# Mutating a minibinder against a Chryseobacterium DUF4911 protein

The target was a DUF4911 domain-containing protein from Chryseobacterium.

Target sequence: MEKQNTGTPLEYSDSKYFVYFEVYPSEISKLKKIIQQIEGENTFMLEQEFGITCKINNQAIPEIVRELSAHNIAVYGVLSSSLLERSKNYSIDHLS

Starting minibinder: SNPRERRVEEVIRQVRREVREAIRKIRRLLRRGGEEDEEDRRRIQKLVHELKILKFLLRTILLDRKVSKENRRQIREILKIIIDFLDSL

In silico complex, binder last:
Amino acid sequence: MEKQNTGTPLEYSDSKYFVYFEVYPSEISKLKKIIQQIEGENTFMLEQEFGITCKINNQAIPEIVRELSAHNIAVYGVLSSSLLERSKNYSIDHLS
Amino acid sequence: SNPRERRVEEVIRQVRREVREAIRKIRRLLRRGGEEDEEDRRRIQKLVHELKILKFLLRTILLDRKVSKENRRQIREILKIIIDFLDSL
């Protein structure tokens, strides 16, 4: 799991990871359209009160962030499951 | 509004199935001495990874203050199952 580029920005495979983007509620519909434009209409997405959890390729993350910036959509956070797993997830697990 | 709750309910059901399947598969592989076989070790690692990313998905649902009390209870139940199982490995 940690041997090469798995889950890092250098992973160019088709692997998908859960990622949460946090924005104002009024921007969620635009966020959804941007994710669909970049990753496709069939991409897993779960709309939340303040954002969307989606299952996307890691290389899509910077593209989505760039598009959000281009549309002047404030991004309050990006949580990546691949990044958290590389950090060994210890801070979240201690709280459970 | 209620469509969002139905969507959460659907996700909970799907995740519960995937968690049960992953745990069952890991236990089967371990009972056969899977940690001694390189390919079986890789299969176990992939299943453990799946459990961890499902845990992440469930935690992000809890960020939504509008998720019902019942759905929150079910999510916490599944999270406990995942966490307890991973800790047992």

Nothing here was measured: every structure and every effect on binding came from computational prediction.

## The binder's loop and the target's Phe44–Phe50 stretch

The first trial paired K66Q with N71T and left the predicted stability of the complex essentially unchanged. Lys66, in the loop after binder helix 2, had rested against target Glu49, which the glutamine only grazed. Position 71, in helix 3, made no lasting contact either way. Binder Arg7 also slipped off target Leu46, at no evident cost. The starting design remained the current lead.

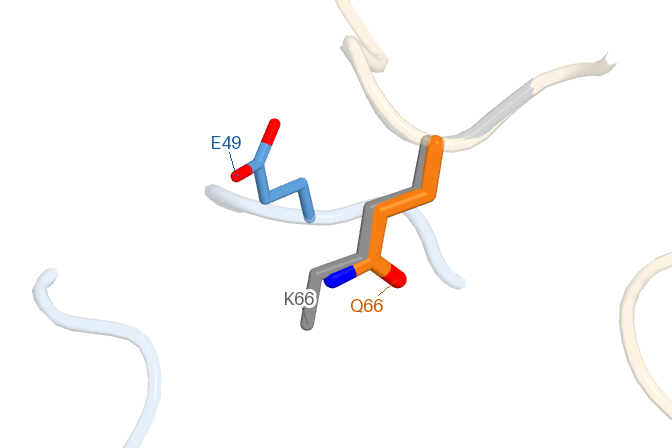
K66Q beside target Glu49, with the old side chain in gray, the new one in orange and target residues in blue. Only one of the repeated predictions is pictured each time, with dashes for its possible hydrogen bonds; only those that persist from model to model count as bonds in the text.

L57R with R65A was predicted to destabilize the complex severely. Leu57, on binder helix 2, had nestled against target Phe18, Phe44 and Thr53, while Arg65 in the loop had formed a salt bridge with target Glu49 and leaned on Phe50. The variant could not be placed reliably on the target. Forcing a charge into a greasy pocket and removing a salt bridge were both plausible causes, and this trial could not separate them.

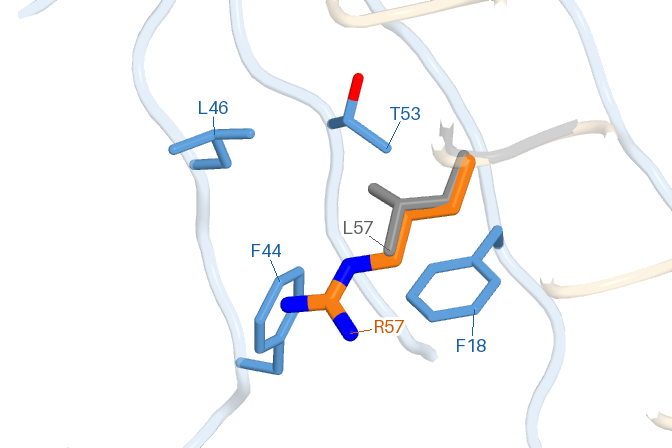
L57R, laid onto the earlier design's pose, with target Phe18, Phe44, Leu46 and Thr53.

Combining T60V and D64N was predicted to destabilize the complex. Binder Thr60, on helix 2, had touched target Tyr20 and hydrogen-bonded to Thr53, a bond that valine's side chain cannot make. Asp64, in the loop, had lain against target Gln48 and hydrogen-bonded to the Glu49 backbone. The new binding mode was uncertain, so it was unclear which contacts had given way.

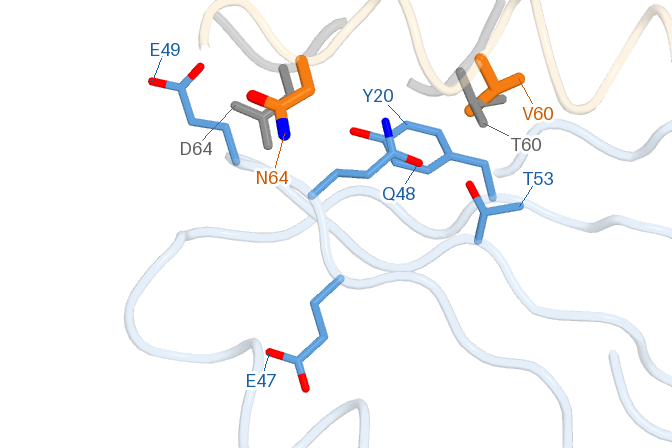
T60V and D64N near target Tyr20, Gln48, Glu49 and Thr53.

The prediction for R7M with I61Q was a less stable complex. Binder Arg7, on helix 1, had hydrogen-bonded to the backbone of target Met45, and both it and Ile61 on helix 2 had covered target Leu46. Methionine lacks arginine's hydrogen-bond donors, and glutamine is a polar partner for a leucine. Either might have mattered, but no trustworthy arrangement emerged to show how.

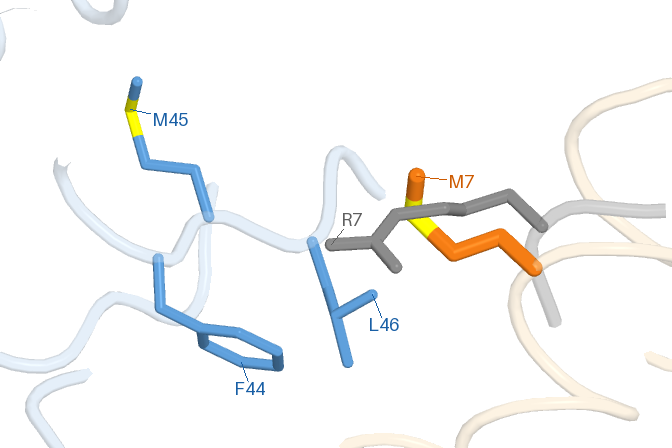
R7M beside target Phe44, Met45 and Leu46.

## Along helix 2 and its neighbors

E39P made no appreciable difference to predicted stability, and was not kept. Neither glutamate nor proline at this binder position held a contact with the target. Proline usually disrupts helices, but the site lay near the beginning of helix 2, where it is more easily accommodated.

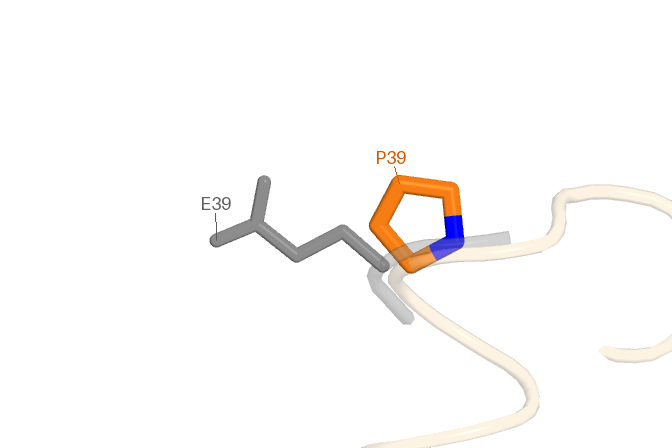
E39P, with no target residue close enough to be drawn.

I61N was predicted to destabilize the complex greatly. The binder's isoleucine had supplied a hydrophobic surface for target Leu46, and with asparagine there the binder found no well-defined position. Since this mutation came alone, it suggested that a short polar amide was a poor substitute for that nonpolar contact, in keeping with the earlier pair containing I61Q.

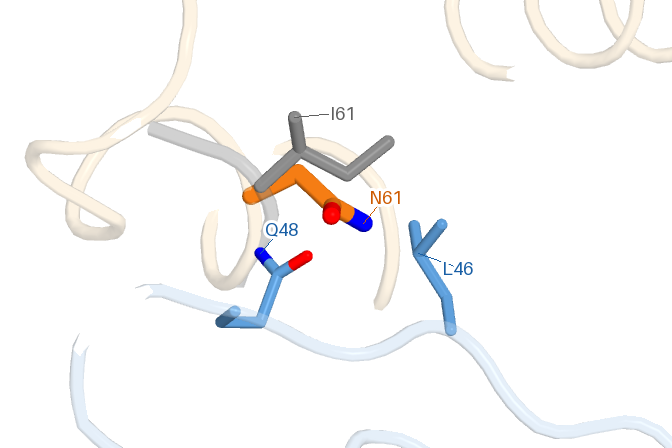
I61N, laid onto the earlier design's pose, with target Leu46 and Gln48.

L57R returned alongside R65L, and the pair was predicted to destabilize the complex heavily. Leucine at binder position 65 offered more bulk than alanine for target Phe50, but still no charge for Glu49, and the docking was again unresolved. The arginine in place of Leu57, facing target Phe18 and Phe44, was the common suspect, although both variants had also lost Arg65.

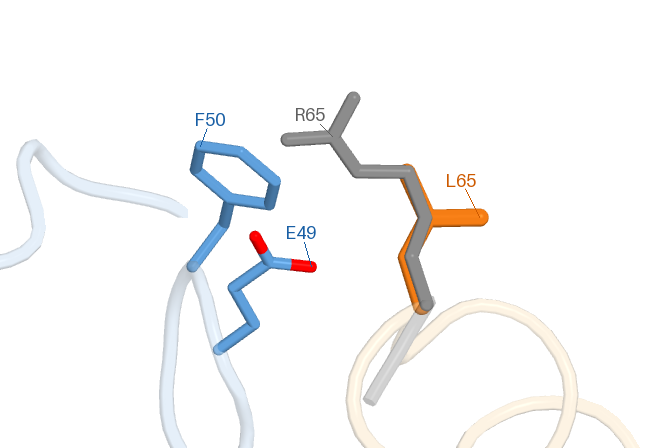
R65L, laid onto the earlier design's pose, with target Glu49 and Phe50.

On its own, D64N was predicted to destabilize the complex. Binder Asp64 sat close to the like charge of target Glu49, so neutralizing it might have looked helpful. Yet it also hydrogen-bonded to that residue's backbone, and a carboxylate accepts such bonds more strongly than an amide. That may have outweighed the repulsion, though the variant's placement was too doubtful to tell. The earlier loss with T60V therefore need not have involved the valine.

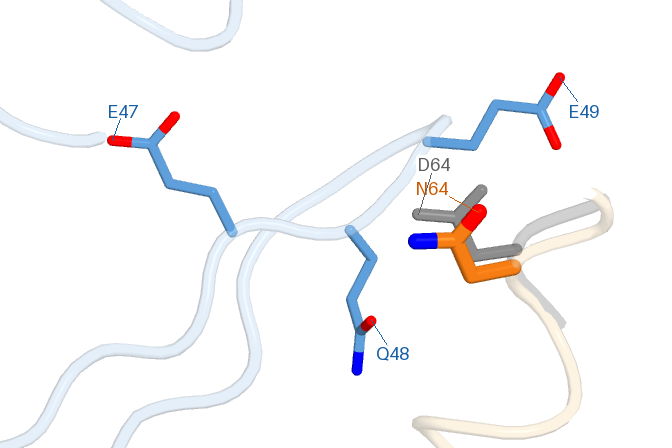
D64N beside target Glu47, Gln48 and Glu49.

R7L, too, was predicted to destabilize the complex. Leucine could in principle have replaced the binder arginine's contact with target Leu46, but not its hydrogen bond to the Met45 backbone. With no dependable model of the variant, the cautious inference was that this design preferred a long polar side chain here.

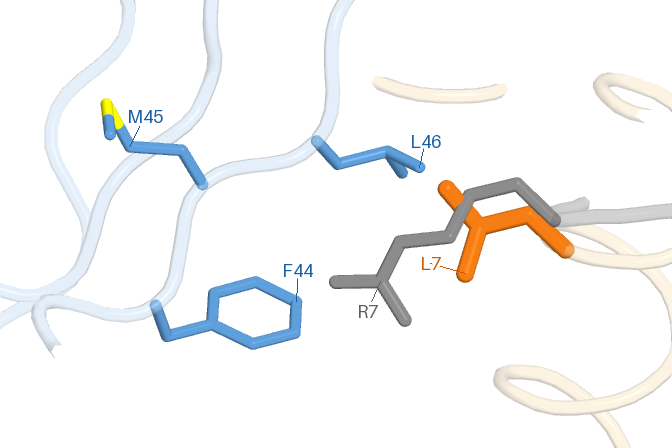
R7L beside target Phe44, Met45 and Leu46.

R59L with K66Q was predicted to be about neutral. Binder Arg59, on helix 2, had only brushed target Ser96, and leucine made no persistent contact; Gln66 again loosened the touch on target Glu49. Both positions seemed peripheral, and the starting design was still the current lead.

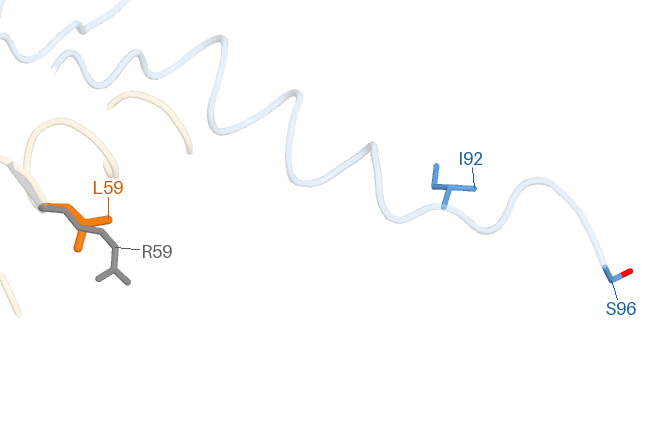
R59L near target Ile92 and Ser96.

## Around the target's Tyr17–Tyr20 strand

I53E was predicted to stabilize the complex greatly. The isoleucine, on binder helix 2, had simply rested on target Phe18. Glutamate kept that contact, extended it to Tyr17, and hydrogen-bonded to both the Phe18 backbone and Ser81. Binder Thr60 also settled against target Thr53. Despite its aromatic surroundings, the site apparently offered polar groups that isoleucine could not satisfy and a carboxylate could. This variant became the current lead.

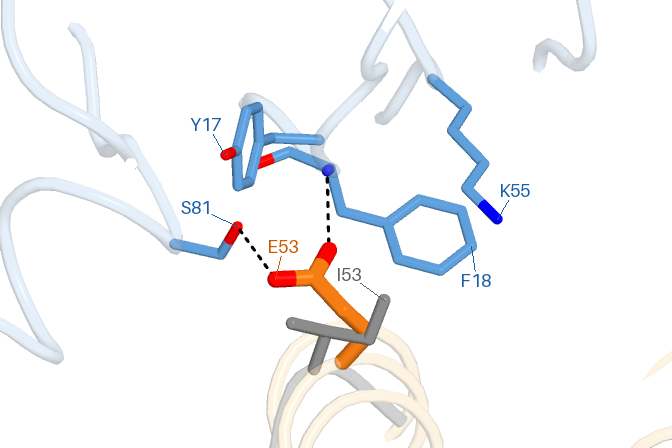
I53E among target Tyr17, Phe18, Lys55 and Ser81.

With L57W, the complex was predicted to be far less stable. Tryptophan met the same target residues as the binder's leucine had, Phe18, Phe44 and Thr53, so the contacts alone did not explain the loss. The indole was probably too large for the pocket, a difficulty that the long arginine may have shared.

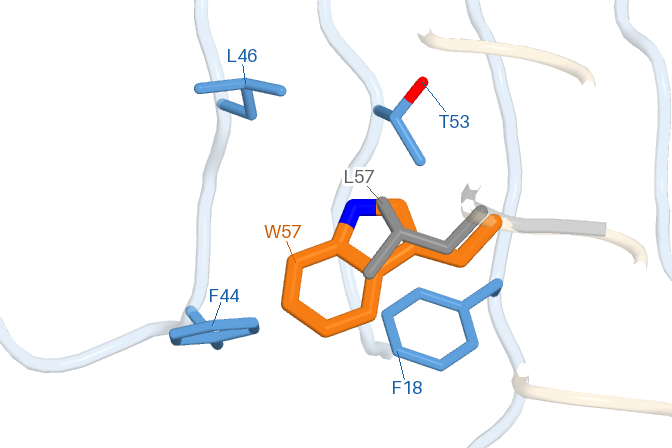
L57W among target Phe18, Phe44, Leu46 and Thr53.

L63Y was predicted to destabilize the complex. Leu63, at the end of binder helix 2, had lain against target Tyr20; tyrosine retained this and reached Leu79 as well. The extra contact brought no benefit, and why the larger ring fared worse was not apparent.

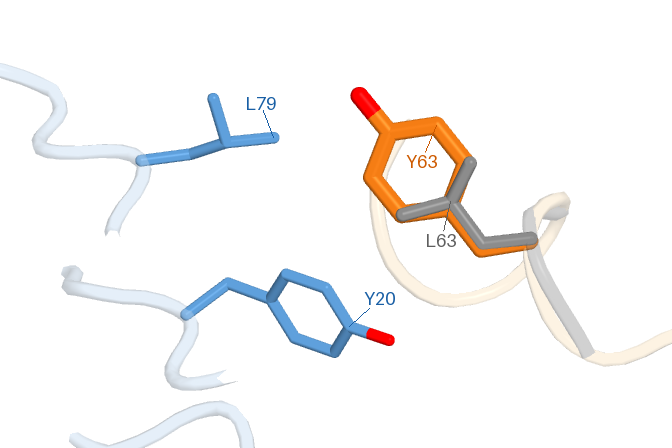
L63Y beside target Tyr20 and Leu79.

The prediction for D64Y was also destabilization. The ring lay on target Tyr20 and Gln48, and the hydrogen bond to Glu49 now ran from backbone to backbone. Binder Thr60 and Leu63 both lost Tyr20, while Arg65 traded its backbone hydrogen bond with target Glu49 for contacts with Glu47 and Gln48. The tyrosine seemed to have displaced its neighbors. As with asparagine, removing the negative charge had not helped.

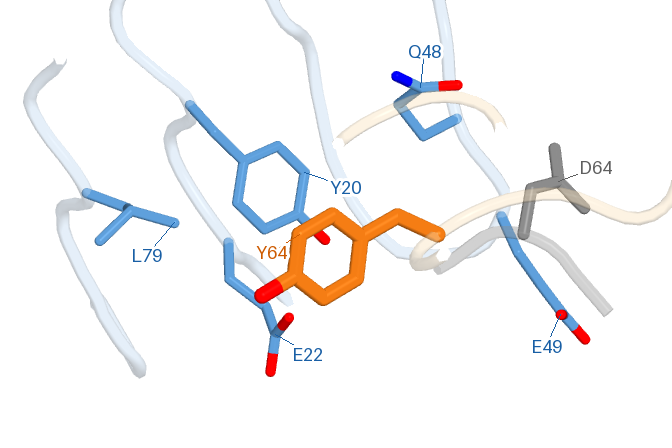
D64Y among target Tyr20, Glu22, Gln48, Glu49 and Leu79.

E53K was predicted to destabilize the complex sharply. The binder's lysine still lay along target Tyr17 and Phe18, but it gave up the hydrogen bonds to the Phe18 backbone and Ser81 for one to the Lys16 backbone. Lysine can only donate such bonds, so this comparison and the one with isoleucine both pointed to a site that needed an acceptor. Glu53 stayed.

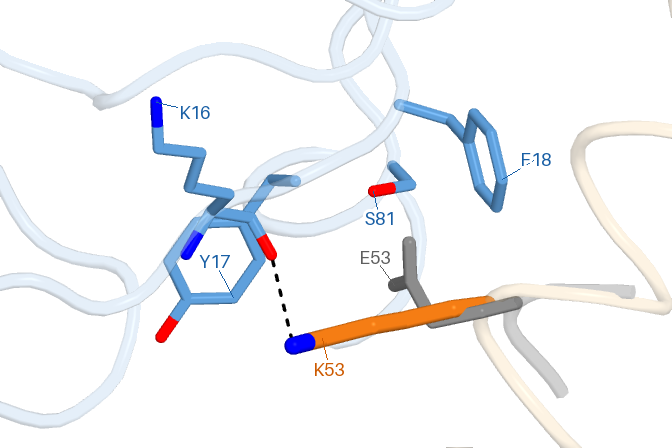
E53K among target Lys16, Tyr17, Phe18 and Ser81.

## The rim and the Glu49 contact

H49N had little predicted effect on stability. His49, on binder helix 2, had leaned on target Tyr17, and the smaller asparagine let go of it. The histidine's contact thus appeared to contribute little, and the current lead was unchanged.

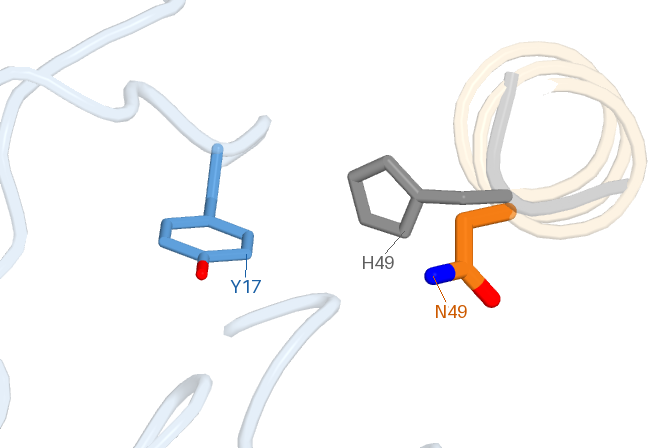
H49N beside target Tyr17.

I83V likewise left predicted stability about where it was, and was not carried forward. Neither side chain, in binder helix 3, engaged the target consistently, so trimming a methyl group had little to act on.

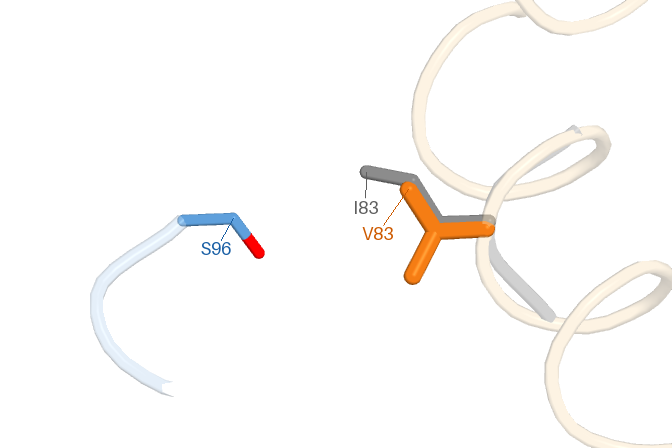
I83V, with target Ser96 nearby.

Together, T60S and R65A were predicted to destabilize the complex. The binder's serine preserved the hydrogen bonds to target Gln48 and Thr53 but, lacking threonine's methyl, lost Tyr20. Alanine surrendered the salt bridge to target Glu49 and the contact with Phe50. Binder Lys66 took over the salt bridge, evidently without making up the difference. Neither mutation could be blamed individually.

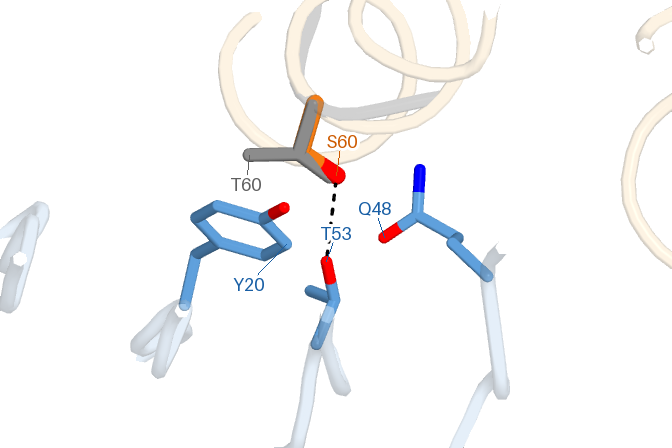
T60S beside target Tyr20, Gln48 and Thr53.

E5L with H49F was predicted to stabilize the complex. Binder position 5, in helix 1, had no sustained target contact before or after, whereas Phe49 lay on target Tyr17 as histidine had. A more hydrophobic ring may have suited the tyrosine better, but leucine could have acted indirectly through the helix, so the credit remained shared. Binder Arg4 gained packing against target Glu47, and Arg7 lost its hydrogen bond to Met45, which was therefore not essential in this design. Both mutations entered the current lead.

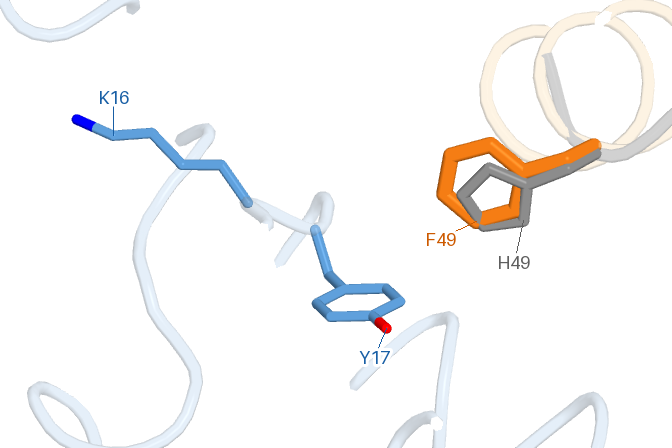
H49F beside target Lys16 and Tyr17.

## What the target wants from a binder

The best design carried E5L, H49F and I53E. It was predicted to form a far more stable complex than the starting design, with a confidently modelled interface.

Final sequence: SNPRLRRVEEVIRQVRREVREAIRKIRRLLRRGGEEDEEDRRRIQKLVFELKELKFLLRTILLDRKVSKENRRQIREILKIIIDFLDSL

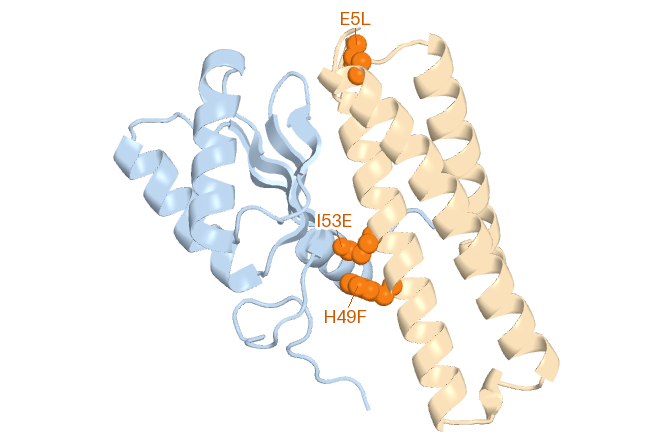
The whole final complex, with the target in pale blue, the binder in pale orange and the side chains that differ from the start as orange spheres.

The predictions favored a binder whose helix 2 combined closely fitted hydrophobic residues with well-placed polar ones. The clearest gain came from glutamate at position 53, hydrogen-bonding to the target's Phe18 backbone and Ser81. Beside it, leucine at 57 suited the Phe18–Phe44 pocket, isoleucine at 61 covered Leu46, and Thr60 and Leu63 met Tyr20. Binder Phe56, spanning target Phe18 and Leu79 to Leu84, and Lys52, paired with target Glu85, were part of the interface throughout but were never tested.

In the binder's loop, the predictions favored keeping Asp64 against the target's Glu49 backbone and probably Arg65 against its side chain. Arginine was preferred to leucine at position 7, although its contacts did not persist. Phenylalanine at 49 was favored in company with Leu5, while positions 39, 59, 66, 71 and 83 tolerated the changes tried.

The choices to avoid were lysine at 53, tryptophan and probably arginine at 57, a polar amide at 61, tyrosine at 63, and asparagine or tyrosine at 64. In these models, filling more of the surface helped less than giving the target's exposed polar groups a matching partner.